# Designing a minibinder for a Kocuria BetI-type repressor domain

The target is a BetI-type transcriptional repressor C-terminal domain-containing protein from unclassified Kocuria.

Target sequence: MQRATDRIVALPSAGDAQQYALDVLMQLLPLDPHRRAELEVNIALVAEAPALPELVTIRNHAYQQLGEGCTRLVELLTGRPRDEHILHQARRLHALIDGLALHLLMQFPSEDSVWAIEILREELARIASETSA

Starting binder: PFFFFSFDVDEIIELLKIAVKKGKRSLVRKLVKLFKVVKKENPGDVTEENEEYVKEVIEWLKQ

Structure prediction before any mutation:
Amino acid sequence: MQRATDRIVALPSAGDAQQYALDVLMQLLPLDPHRRAELEVNIALVAEAPALPELVTIRNHAYQQLGEGCTRLVELLTGRPRDEHILHQARRLHALIDGLALHLLMQFPSEDSVWAIEILREELARIASETSA
Amino acid sequence: PFFFFSFDVDEIIELLKIAVKKGKRSLVRKLVKLFKVVKKENPGDVTEENEEYVKEVIEWLKQ
């Protein structure tokens, strides 16, 4: 618990919001055995929740946390407070990271992940460019 | 605020208890796998009580 908060506070706040957002979102991708095992549990929870009311609350909380995280990253990238446009961009980012994670899980663990990281980097750059003027 | 779908040891144990009670063996196996990875990376996060419970769960999976 405390270590997760400490990790977030310890991340560089300097200079490059896009690199920071990338580093944060890469924690959600199945790029090592720990992150892969976490993703497998998350997918299993999504599959089991309709039959198990006790798990619905856990699933819904996790979904809300990811959505909030994406919103905060979009606010950081754009320098803007959340409004309907910012929330739309956050939903887009949320869907992208879920889709990339699923696609990477379908690969053998030895297969290259660079394509997914490049897609994510491009989307973060696009978001950052929308309101800089 | 940046960690999504992440579970600490206490949450893994809590989910294990629910999954075992409901007989969800595939979910139990995935949670045991996650527990083992977390223990390997951060052994100080795991108590003796946690270890004992997971040993019982592994035996339950063999039934």

All structures and binding effects described here are computed predictions, not measurements.

## F4->M

Binder F4, in the N-terminal loop, rests against target L66. What happens when it becomes methionine?

Prediction: The change is neutral, and the starting design remains the baseline. M4 meets target L28 instead, so one hydrophobic contact seems to substitute for another.

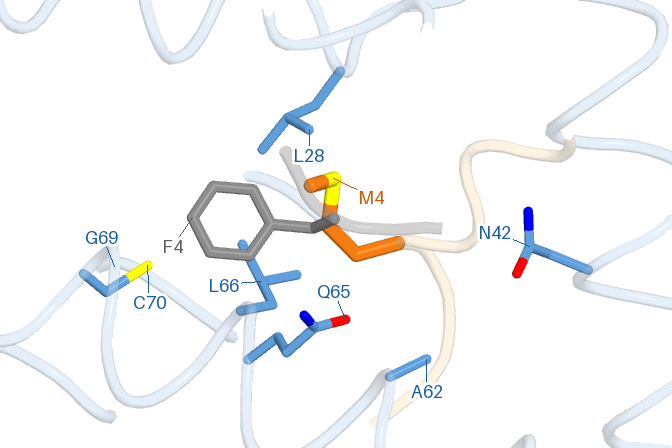
F4->M near target L28 and L66, with the old side chain in gray, the new one in orange and target residues in blue. The close-ups each come from a single predicted structure, whose polar contacts are dashed; the discussion ignores those that don't recur across predictions.

## F4->L and F5->Y

In the same loop, F4 touches target L66, while F5 touches target A62 and hydrogen-bonds through its backbone to target N42. How do leucine and tyrosine fare together?

Prediction: The mutant is predicted to bind about as well as the baseline, which stays. L4 and Y5 keep the contacts with L66 and A62, though the hydrogen bond goes. Retaining a hydrophobe and an aromatic ring may be enough.

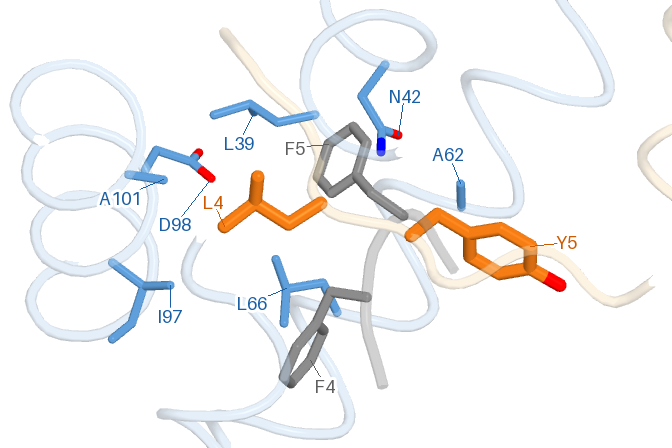
F4->L and F5->Y near target N42, A62 and L66, with the old binder laid onto the new pose.

## F3->N and K22->H

Binder F3, in the loop, only grazes target Q65. K22, in helix 1, lies against target L52 and forms a salt bridge with target E54. What does changing both do?

Prediction: The modelled interaction gets stronger, and this mutant becomes the baseline. N3 has no lasting target contact, while H22 keeps L52 and hydrogen-bonds to E54. The binder shifts, and F5 loses its backbone bond to target N42. Shedding a little-used aromatic ring could help, as could histidine's fit, but neither change can be credited alone.

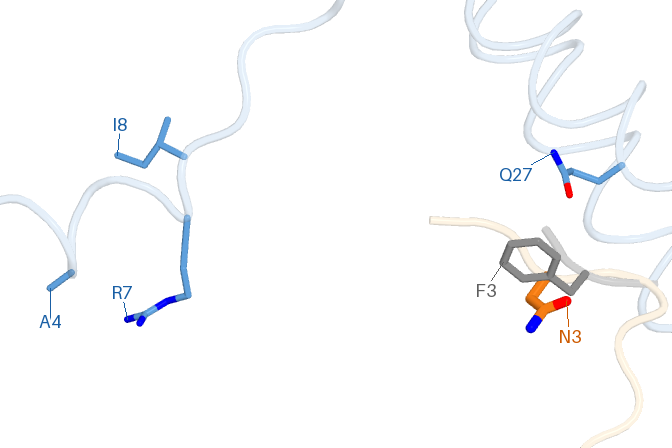
F3->N, shown with target R7, I8 and Q27.

## L34->F

Binder L34, in helix 2, sits against A37, E38 and V41 on a target helix. What is the effect of a larger, aromatic side chain?

Prediction: The mutant comes out behind in the prediction and is dropped. F34 keeps those neighbors and adds target H34, but binder F7 loses target V41 and binder V38 loses target H34. The ring probably crowds out nearby contacts.

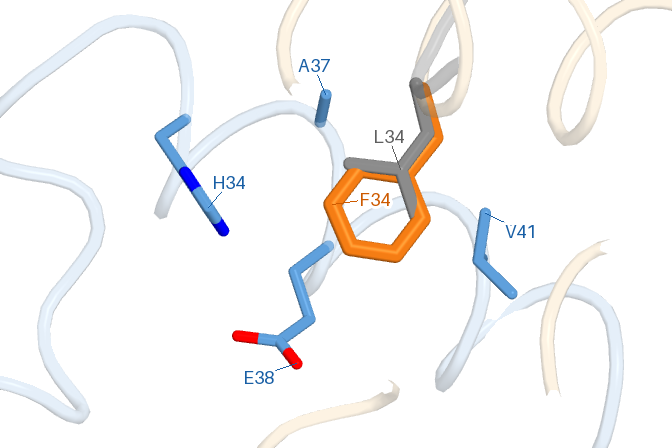
L34->F beside target H34, A37, E38 and V41.

## F4->G

In the current baseline, loop residue F4 contacts the target's hydrophobic V24, L28 and L66. What if its side chain is removed?

Prediction: The change is predicted to be beneficial, and G4 joins the baseline. Glycine only brushes target A62 and Q65, and binder E41 no longer lies close to the like-charged target D32. Since other hydrophobes at position 4 brought no gain, backbone freedom may be worth more here than side-chain contact.

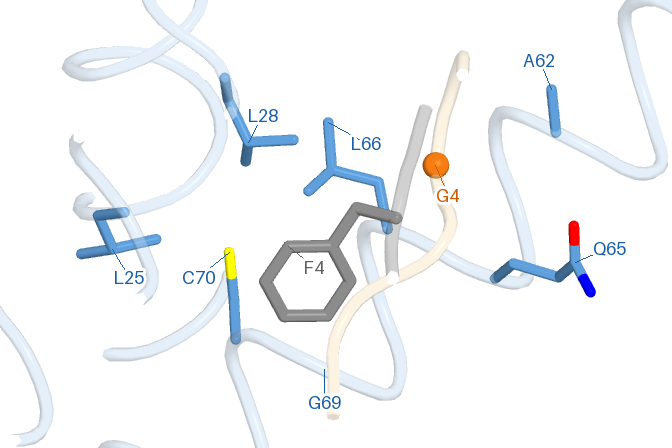
F4->G near target L28, A62, Q65 and L66.

## L27->Y

Binder L27, in helix 2, touches target A44 and L45. How does tyrosine compare?

Prediction: The modelled interaction is essentially unchanged, so L27 stays. Y27 keeps both contacts, reaches target V41 and E48, and hydrogen-bonds to the V41 backbone. Binder F5 also gains target V24. These additions bring no net benefit, perhaps because burying a hydroxyl group has its own cost.

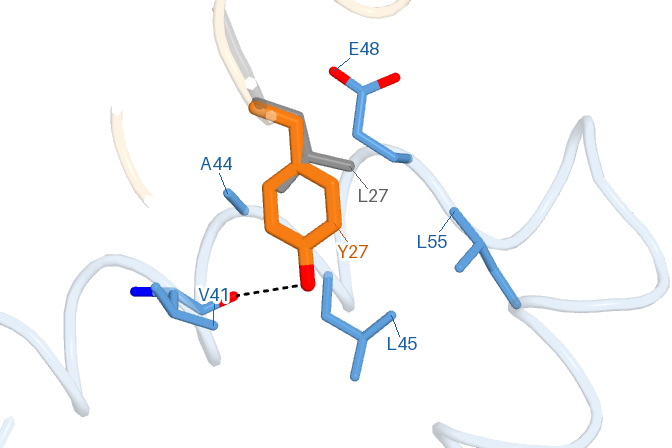
L27->Y among target V41, A44, L45 and E48.

## L15->Q

Binder L15, in helix 1, leans on target I58. What does a polar glutamine do here?

Prediction: This mutant is predicted to bind worse and is set aside. Q15 still touches I58, but the binder shifts: its F2 picks up target I43 and L102, and its E41 approaches target D32. An amide is likely a poor partner for this nonpolar surface.

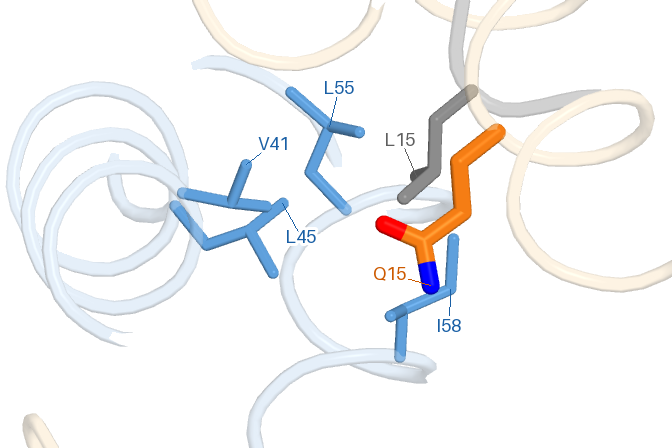
L15->Q near target L45, L55 and I58.

## I18->Q

Further along helix 1, binder I18 contacts target E54 and L55. How does glutamine fare at this position?

Prediction: The change is computed to be unfavorable, and I18 is kept. Q18 touches E54 but loses L55, which suggests that the hydrophobic contact is the valuable one.

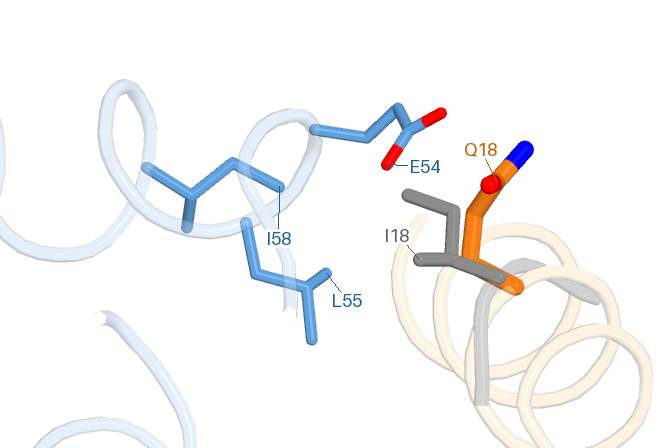
I18->Q beside target E54, L55 and I58.

## F7->L and E41->K

Binder F7, in the loop, lies across target E38, V41 and N42, with a backbone hydrogen bond to E38. Binder E41, in helix 2, touches and hydrogen-bonds to target H34. What follows from a smaller hydrophobe plus a charge reversal?

Prediction: The modelled interaction gets weaker, and neither change is kept. L7 retains only the backbone bond. K41 preserves the interactions with H34 but sits near the target's positive R35. Lost packing, charge repulsion or both could be responsible.

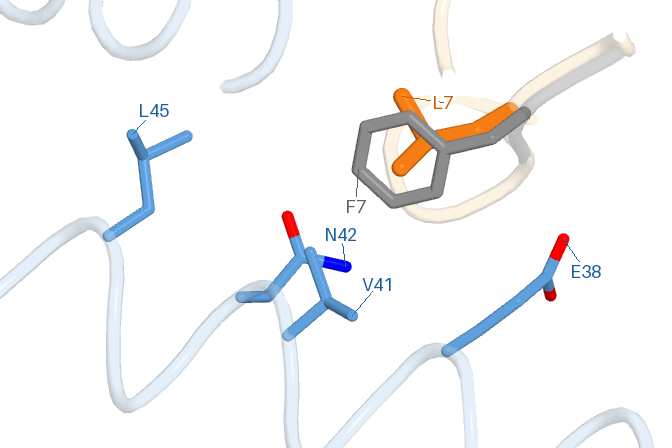
F7->L near target E38, V41, N42 and L45.

## L34->F with G4 in place

Binder L34 still contacts target A37, E38 and V41. How does phenylalanine behave now that the baseline carries G4?

Prediction: The mutant is predicted to bind far worse, so L34 stays. F34 again adds target H34, while binder F7 loses target V41 and binder V38 loses H34. Binder S6 gains a backbone bond to target E38, and binder E41 nears target D32. The same losses in both backgrounds support the crowding explanation.

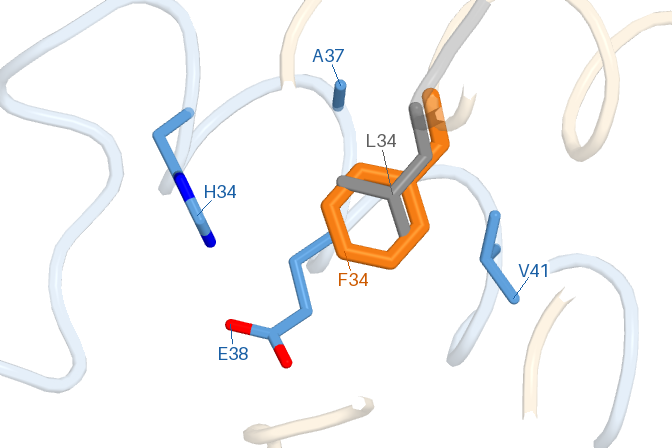
L34->F in the G4 background, with target H34, A37, E38 and V41.

## H22->L

Binder H22, in helix 1, touches L52 in a target loop and hydrogen-bonds to target E54. What does a purely hydrophobic residue do here?

Prediction: The change is predicted to be deleterious, and H22 remains. L22 keeps L52 and adds target L55 but cannot hydrogen-bond to E54. Binder E41 also moves near target D32. The extra packing apparently does not make up for leaving E54 without this polar partner.

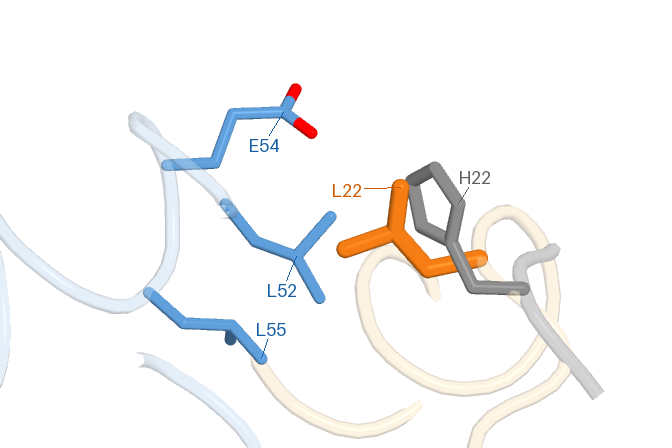
H22->L beside target L52, E54 and L55.

## I18->R

Binder I18 sits against target L55 and the acidic E54. What happens with a positively charged arginine?

Prediction: The mutant comes out behind in the prediction and is discarded. R18 forms no salt bridge and only skims target E54, L55 and I58. As with glutamine, the likely cost is the loss of close hydrophobic contact with L55.

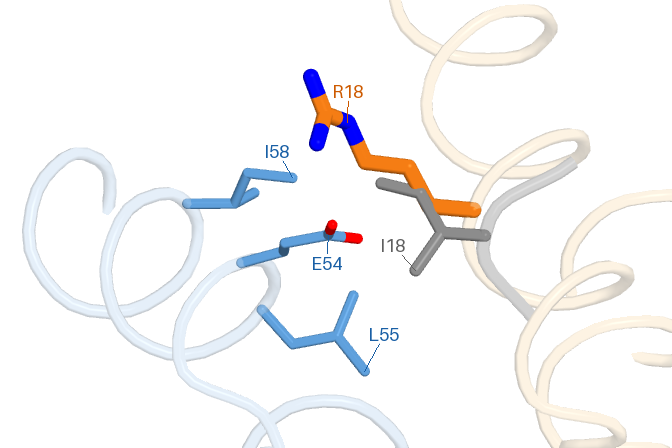
I18->R near target E54, L55 and I58.

## F7->T and L34->F

Binder F7 covers target E38, V41 and N42 and bonds to E38 through its backbone, while binder L34 meets target A37, E38 and V41. What if position 7 shrinks as position 34 grows?

Prediction: The modelled interaction gets much weaker, and the baseline stands. T7 touches only target H34 and E38, without the backbone bond, and F34 has the same partners as leucine. The binder shifts, its F2 gains target V46, and its V38 loses H34. Threonine does not rescue F34, but its own effect is unclear because L34->F alone was already strongly deleterious in the prediction.

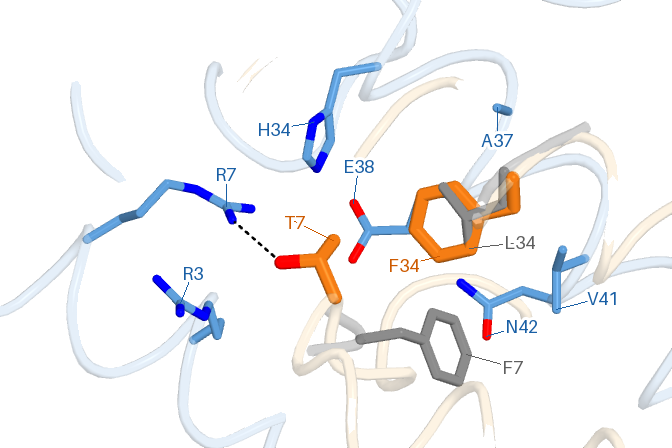
F7->T and L34->F near target H34, A37, E38, V41 and N42.

## S6->G

Binder S6, in the loop, makes only glancing contact with target E38. What does glycine do in its place?

Prediction: This mutant is predicted to bind better and becomes the baseline. G6 is just as loosely engaged with E38, but neighboring F5 gains target V24. A more flexible loop may let that ring settle in. The gain comes even though binder E41 moves near target D32, so that charge pairing is not decisive by itself.

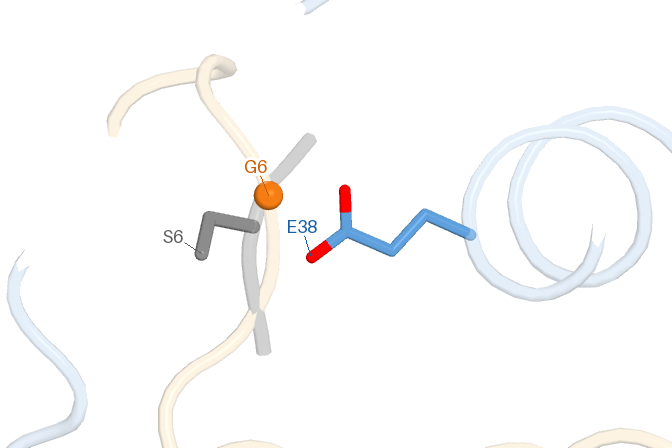
S6->G next to target E38.

## F5->L

Now flanked by glycines, binder F5 contacts target V24, L28 and L66. How does leucine compare?

Prediction: The change is computed to be unfavorable, so F5 stays. L5 keeps L28 and L66 but misses V24. Binder F2 leaves target I58 for V24, L25 and L28, and binder K21 loses its salt bridge to target E54. An aromatic ring probably fills this site better, consistent with tyrosine being tolerated in the earlier double mutant.

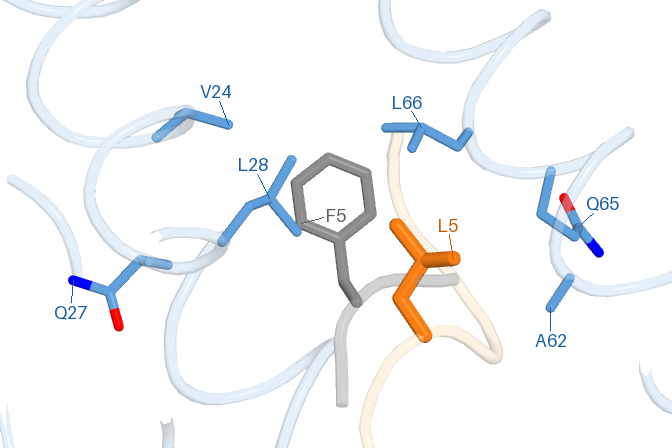
F5->L among target V24, L28 and L66.

## D8->S

Binder D8, a loop residue, has only faint contact with target M1, Q2 and R3. What is the effect of an uncharged serine?

Prediction: The modelled interaction gets weaker, and D8 is retained. S8 makes no consistent target contact. Such sparse contacts do not explain the result, although a loose attraction between aspartate and the target's positive R3 is possible.

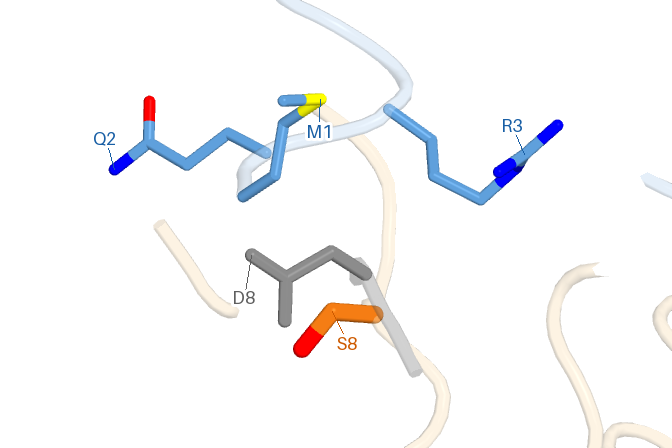
D8->S near target M1, Q2 and R3.

## L15->I

In this baseline, binder L15 touches target L45 and I58. What happens with its isomer, isoleucine?

Prediction: The mutant is predicted to bind worse and is not adopted. I15 keeps both partners, but the binder shifts, its F2 loses target I58, and its F5 loses target V24. Both replacements for L15 move the binder, so leucine's shape seems to matter as well as its hydrophobicity.

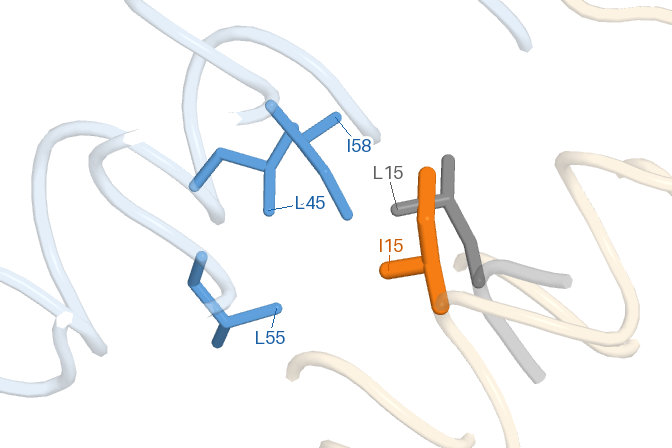
L15->I beside target L45, L55 and I58.

## What this target wants from a binder

The best design carries F3->N, F4->G, S6->G and K22->H. It is predicted to bind far better than the starting design, and its interface is modelled with confidence.

Final binder: PFNGFGFDVDEIIELLKIAVKHGKRSLVRKLVKLFKVVKKENPGDVTEENEEYVKEVIEWLKQ

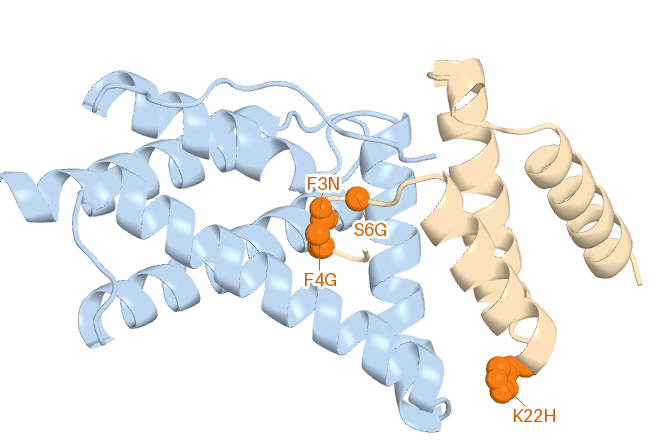
The final complex, with the target in pale blue, the binder in pale orange and side chains that differ from the start as orange spheres.

In the binder's N-terminal loop, the predictions favor aromatic anchors with flexible glycines at positions 4 and 6. F5 covers target V24, L28 and L66, and F2 reaches target I58. F7 spans target E38, V41, N42 and L45, though it was never changed alone. Aspartate is preferred to serine at position 8.

On helix 1, they favor leucine at 15 against target L45 and I58, and a hydrophobe such as isoleucine at 18 against target L55. Position 22 suits a side chain that can both touch target L52 and hydrogen-bond to E54, as histidine does.

On helix 2, they favor leucine at 34, against target A37, E38 and V41, while 27 accepts leucine or tyrosine. Other modelled contacts were not tested by mutation: binder K21, K24 and K33 form salt bridges with target E54, E48 and E40, respectively, and binder K30, L31, V37 and V38 add packing along the target helix that runs from H34 to A44.

The predictions argue against a bulky ring at binder position 34, polar residues at 15 or 18, isoleucine at 15, and leucine at 5 or 22. Extra contacts alone are a poor guide, since an added one can come at the expense of its neighbors.